Interviewer: Which surface of the target does this nanobody cover?

Designer: A mostly helical patch near the N-terminus of a Fur family transcriptional regulator from Alicyclobacillus, where exposed leucines lie beside polar and charged side chains. The structures and binding effects discussed here all come from prediction, and none is an experimental finding.

Interviewer: The target sequence is: MDELLQRLRSEGFRMTQERLALLQQFRDIGRIVTPAEMHQIAQERGVSVGLTTVYRLFEALTKVGATVPFLVDGTIYYTFCDADHHHHVICMRCHRLTEVRGCPTYDGLPANWEVQGHRVDWFGVCPECQTDMQQAH

The starting nanobody, numbered sequentially rather than by an antibody scheme, is: EVQLVESGGGLVQAGGSLRLSCAASGSISSILGMGWYRQAPGKQRVVVASITDDGDTLYSNSVKGRFTISRDNAKNTVYLQMNSLKPEDTAVYYCWLMDYRLRSYWGQGTQVTVSS

Predicted complex (target, then binder):
Amino acid sequence: MDELLQRLRSEGFRMTQERLALLQQFRDIGRIVTPAEMHQIAQERGVSVGLTTVYRLFEALTKVGATVPFLVDGTIYYTFCDADHHHHVICMRCHRLTEVRGCPTYDGLPANWEVQGHRVDWFGVCPECQTDMQQAH
Amino acid sequence: EVQLVESGGGLVQAGGSLRLSCAASGSISSILGMGWYRQAPGKQRVVVASITDDGDTLYSNSVKGRFTISRDNAKNTVYLQMNSLKPEDTAVYYCWLMDYRLRSYWGQGTQVTVSS
Repeated sequence: MDELLQRLRSEGFRMTQERLALLQQFRDIGRIVTPAEMHQIAQERGVSVGLTTVYRLFEALTKVGATVPFLVDGTIYYTFCDADHHHHVICMRCHRLTEVRGCPTYDGLPANWEVQGHRVDWFGVCPECQTDMQQAH
Repeated sequence: EVQLVESGGGLVQAGGSLRLSCAASGSISSILGMGWYRQAPGKQRVVVASITDDGDTLYSNSVKGRFTISRDNAKNTVYLQMNSLKPEDTAVYYCWLMDYRLRSYWGQGTQVTVSS
């Protein structure tokens, strides 16, 4: 499993201390973020990097499959994706993210395909936001 | 699975010194980096110091010149030497580790209290 870091290095990425600190923040943030949001949060937490550094990190992570984009209401968000394919539940109101482990089975896959991967994400409204909706009506 | 155990925290007077240590155990294949973060009451957790597998270090501006991070690769242990401590350094200090699979691990934290 050293393969992920090796692939990053083969793409010409050196994991500098600034990139490592930024990756720690991204890995542990617990929500989907835009690059601008990630940049702001990192600065608030003592990681002084430019916005270009965030974009370059996300680009590198995307090339090696460690992040994927989410299109939510016309805006592109990102989250860190473990190599062990975790599924996610994402709140459409507050953007909090919860990991769901385990792979569901589906009966509808075509026969004769060599399946090399899948991605399953769930979108909904978290319990805290549901409470707010109940009070609105 | 990796487990992190911090030690060395406690109560110390301003101007004093403490040495924190954090030992990593479990299924440790390769460590990309280790470090220390701290969280003061009512504040966000922020970086204090970190060190990569090739020895590159980062320090927050508030601790430069006073704190030194080091590691012992044979023991999978990271140390934080804290000198010239100030009341502003009072916080829970957390050990952090990232491996070559980019998995992130946190210790339970150790309290450092600096009295005036």

Each design is compared with the parent, the best so far. What does W96→I/R103→T in CDR3 do?

Designer: It underperforms in silico, with no reliable pose. W96 rests against the target's L20 and Q24, while R103 only grazes its R27. Isoleucine may cover too little surface, though the two mutations aren't separated.

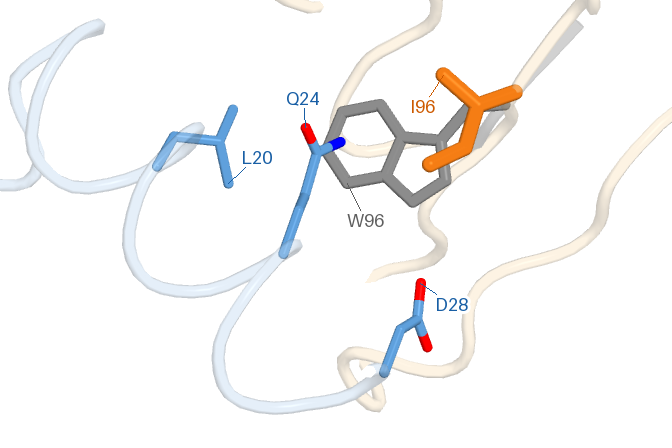
W96→I near the target's L20, Q24 and D28, with the old side chain gray, the new one orange and target residues blue. The close-ups each come from a single predicted structure, whose polar contacts are dashed; a bond that most other predictions lack is treated as absent in the text.

Interviewer: And S104→N, also in CDR3?

Designer: That is a predicted gain, and it becomes the parent. Serine hydrogen-bonds to the target's D28. Asparagine keeps that bond, adds one to the backbone of Q24 and nestles against both, probably because its amide reaches farther. Elsewhere, the binder's Y37 gains a hydrogen bond to the target's Q25, and the binder's D54 loses its salt bridge to R14.

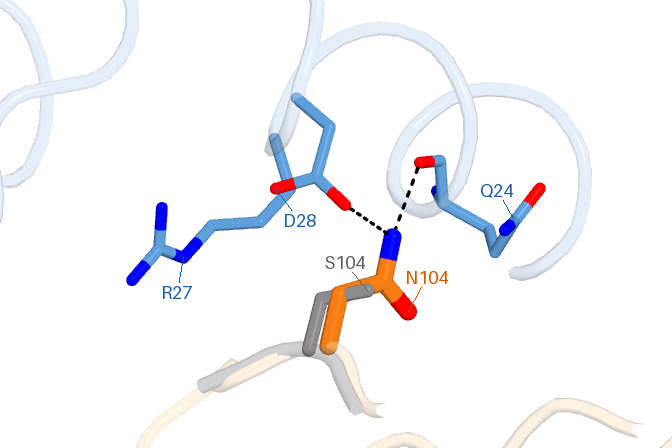
S104→N beside the target's Q24, R27 and D28.

Interviewer: What about S50→E in CDR2?

Designer: Predicted affinity is far lower, and no convincing complex forms. In the starting design, S50 hydrogen-bonds to the target's Q17 through both side chain and backbone. A longer, charged glutamate may not fit there.

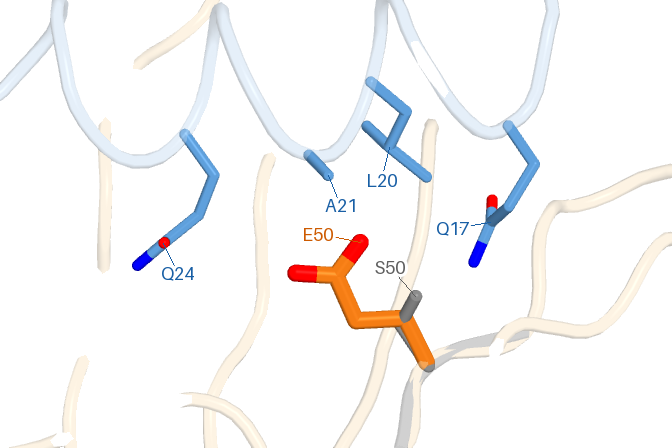
S50→E laid onto the parent's pose, near the target's Q17, L20, A21 and Q24.

Interviewer: T57→S, in the same loop?

Designer: Predicted binding is essentially unchanged, so the parent stays. Either residue only brushes the target's Q17, which suggests threonine's methyl group contributes little.

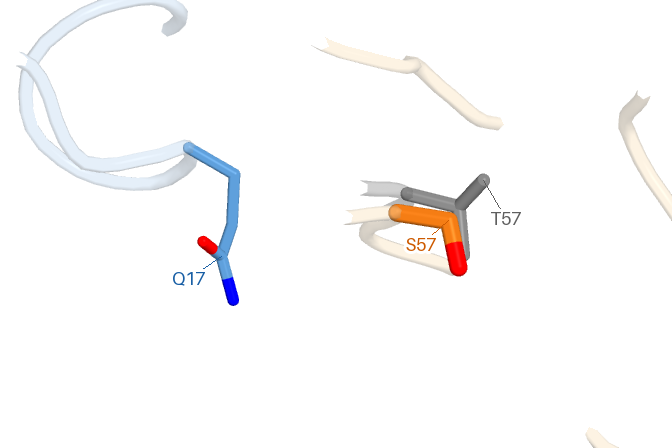
T57→S near the target's Q17.

Interviewer: How does Y100→S in CDR3 fare?

Designer: It performs about equally in silico. Tyrosine lies against the target's L5, with a hydrogen bond between their backbones. Serine loses the bond but still touches L5, so the ring seems dispensable.

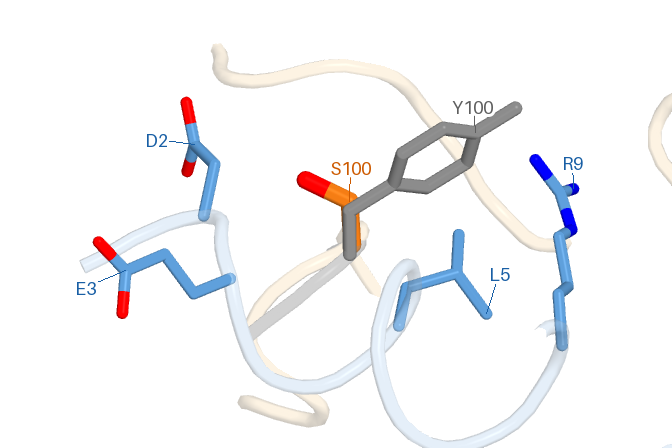
Y100→S near the target's D2, E3, L5 and R9.

Interviewer: And Y100→D/L102→F, both in CDR3?

Designer: The pair outperforms the parent in silico and replaces it. L102 sits among the target's L4, L23 and F80, with a backbone hydrogen bond to R27. Phenylalanine keeps all that and also reaches L5 and L8, while D100 scarcely meets L5. The binder's D54 regains its salt bridge, and its L32 loses the target's M15 and L20. Fuller filling of a hydrophobic hollow is a plausible explanation, but neither mutation is isolated.

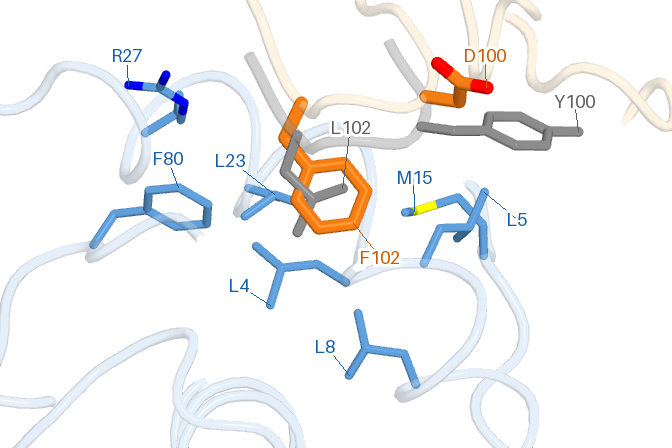
Y100→D/L102→F with the target's L4, L5, L8, M15, L23, R27 and F80.

Interviewer: What does T57→S do on this parent?

Designer: Again the predictions show no real difference, and it isn't kept. Both side chains remain marginal to the target's Q17.

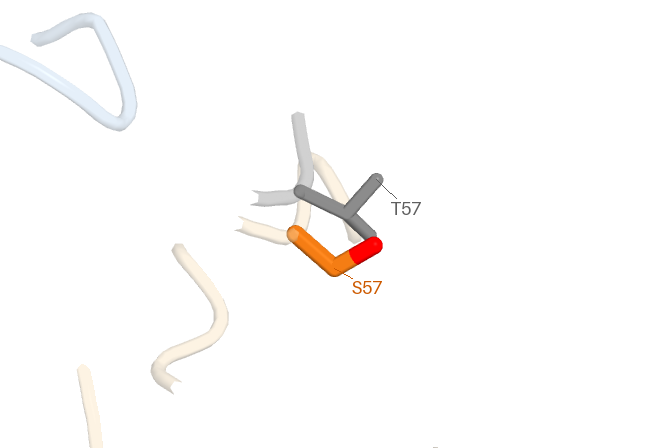
T57→S, with no target residue close enough to draw.

Interviewer: W96→T/N104→L, in CDR3?

Designer: That is predicted to weaken binding. Threonine gives up the target's L20 and hardly reaches Q24. Leucine lies against Q24, R27 and D28, but cannot make asparagine's side-chain hydrogen bonds. The framework's Y37 and W106 also stop leaning on Q24. Either mutation could be responsible.

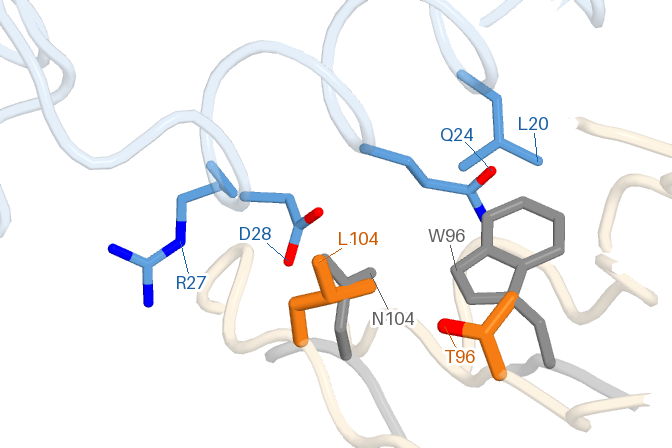
W96→T/N104→L near the target's L20, Q24, R27 and D28.

Interviewer: And W96→Y/R101→M, in that loop too?

Designer: A predicted loss. Tyrosine retains the target's Q24 but not L20. Methionine settles against the target's M1, which arginine only skims, and the binder's D100 comes close to the like-charged D2. Tryptophan's larger ring may be needed to span L20 and Q24, although it is never replaced alone.

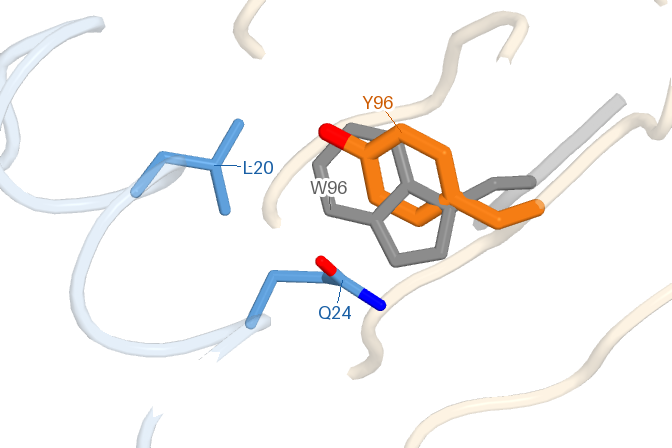
W96→Y beside the target's L20 and Q24.

Interviewer: What happens with I51→Y/D56→Y in CDR2?

Designer: It underperforms badly in silico, leaving no trustworthy pose. I51 has little contact with the target's L20, but D56 forms a salt bridge with R14 and rests on Q17. Losing that charge could matter, as could crowding from two large rings.

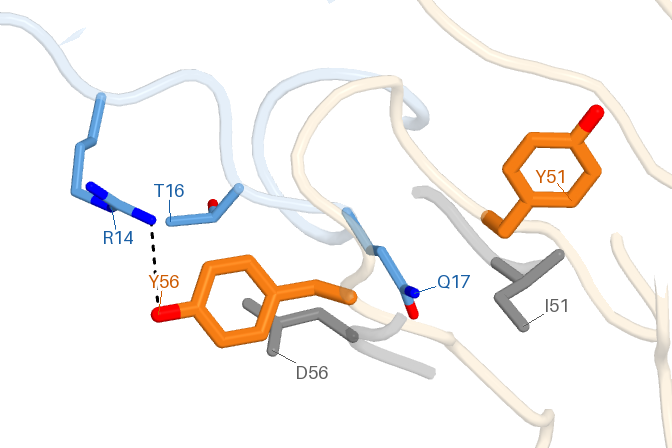
I51→Y/D56→Y near the target's R14, T16 and Q17.

Interviewer: What about N104→S, restoring the starting residue?

Designer: The predicted loss is large, and the model finds no dependable pose. Asparagine's hydrogen bonds to the target's Q24 backbone and D28 appear important. Still, the starting design docks with serine, so the contacts don't explain the size of the drop.

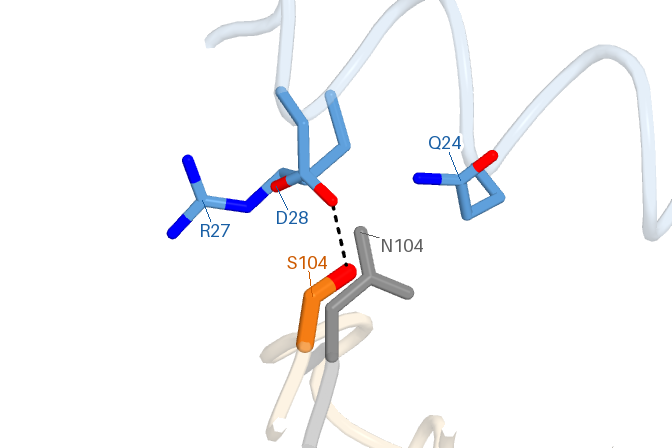
N104→S beside the target's Q24, R27 and D28.

Interviewer: G33→F in CDR1, with L58→F in CDR2?

Designer: Predicted affinity falls sharply, with no credible complex. G33 lies just at the edge of the target's L20, and L58 leans on Q17. Either new ring might crowd that helix.

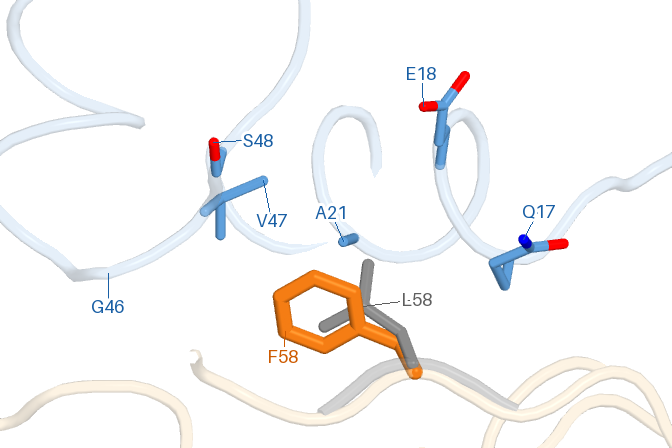
L58→F laid onto the parent's pose, near the target's Q17, E18, A21 and V47.

Interviewer: And G33→L alone?

Designer: This too is predicted to weaken binding greatly, and the pose is again unresolved. Glycine's light touch on the target's L20 may mean there is no room for a bulky side chain, or the loop may need its flexibility. Either reading also fits the phenylalanine design.

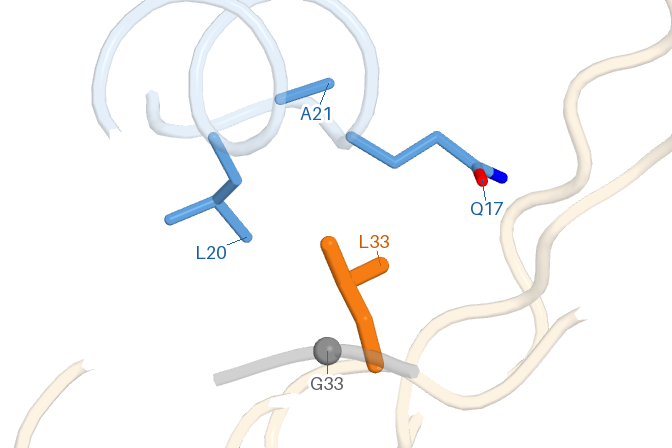
G33→L near the target's Q17, L20 and A21.

Interviewer: How does F102→L/N104→A in CDR3 compare?

Designer: Predicted affinity is much lower. Leucine holds the target's L4, L23 and F80 but lets go of L5 and L8. Alanine loses the hydrogen bonds to Q24 and D28 and merely grazes R27. The binder's W106 picks up a bond to D28, apparently too little to compensate.

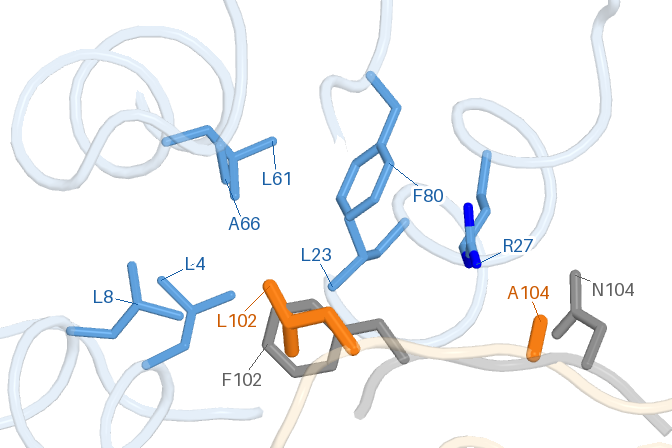
F102→L/N104→A with the target's L4, L8, L23, R27 and F80.

Interviewer: D100→E, in CDR3?

Designer: It is level with the parent in silico and isn't carried forward. Aspartate has only slight contact with the target's L5, whereas glutamate lies against D2. The added contact may offset the repulsion, or this position may simply matter little.

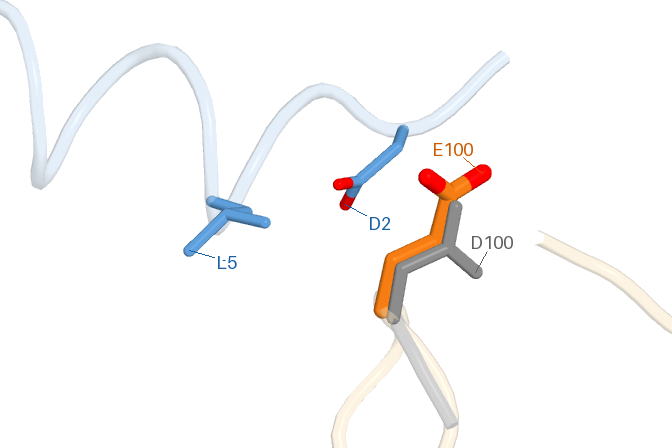
D100→E near the target's D2 and L5.

Interviewer: And M98→L, in the same loop?

Designer: It is predicted to strengthen binding and becomes the parent. Methionine touches the target's L20, L23, Q24 and R27, and leucine only L20 and L23. Meanwhile the binder's N104 adds a hydrogen bond to Q24 and closer contact with D28, though its D54 loses the salt bridge and W106 slips off Q24. Perhaps the compact, branched side chain suits the leucines and leaves the polar residues to N104.

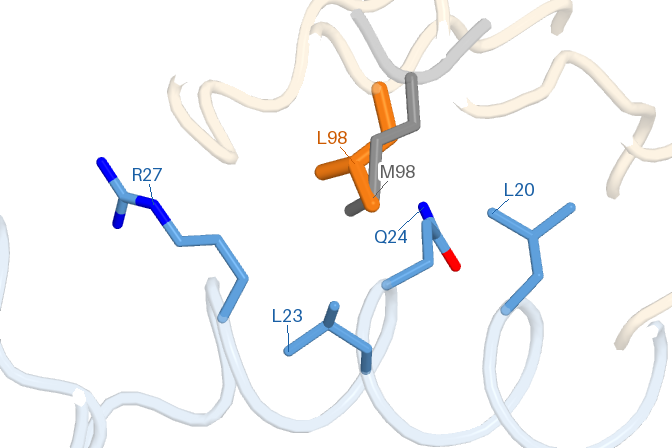
M98→L beside the target's L20, L23, Q24 and R27.

Interviewer: What about T57→S in CDR2 with D99→S in CDR3?

Designer: Predicted affinity holds steady, and the parent stays. Position 57 still just brushes the target's Q17, and neither residue at 99 makes a lasting contact. The binder's D56 loses its salt bridge to R14 at no evident cost, so that bridge may not be essential.

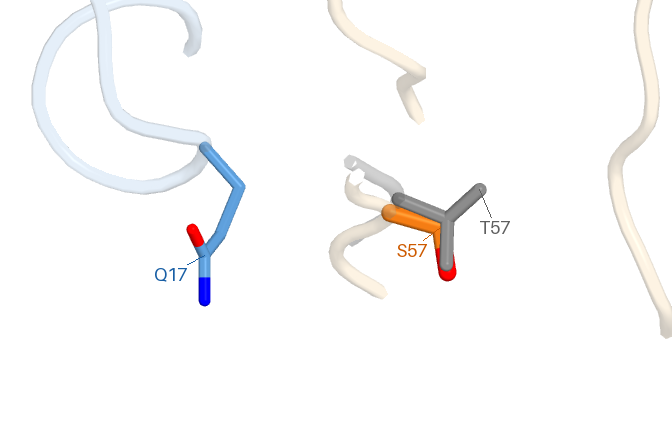
T57→S near the target's Q17.

Interviewer: Which design is best overall?

Designer: The one carrying M98→L/Y100→D/L102→F/S104→N. It far outperforms the start in silico, though its modelled interface is only moderately confident.

Its sequence is: EVQLVESGGGLVQAGGSLRLSCAASGSISSILGMGWYRQAPGKQRVVVASITDDGDTLYSNSVKGRFTISRDNAKNTVYLQMNSLKPEDTAVYYCWLLDDRFRNYWGQGTQVTVSS

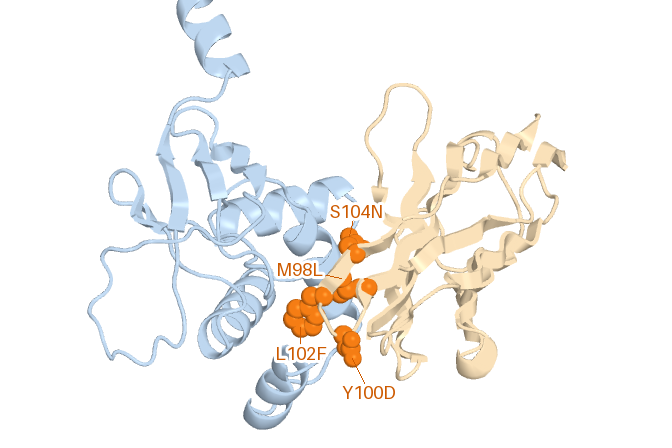
The final complex, with the target pale blue, the binder pale orange and side chains that differ from the start as orange spheres.

Interviewer: So what does this target want from a binder?

Designer: The predictions favor a CDR3 that matches both its hydrophobic and polar parts. That means phenylalanine at 102 among the target's L4, L5, L8, L23 and F80, leucine at 98 against L20 and L23, and tryptophan at 96 across L20 and Q24. Asparagine at 104 supplies hydrogen bonds to Q24 and D28. The evidence is most direct for 98 and 104, since 96 and 102 change only alongside other mutations.

Around this core, the binder's Y37 meets the target's Q24, and its T52, D56 and L58 cover Q17. Binder positions 57, 99 and 100 tolerate the substitutions tried. The predictions disfavor bulk at 33, glutamate at 50, tyrosines at 51 and 56 together, and designs that shrink W96 or give up the amide at 104.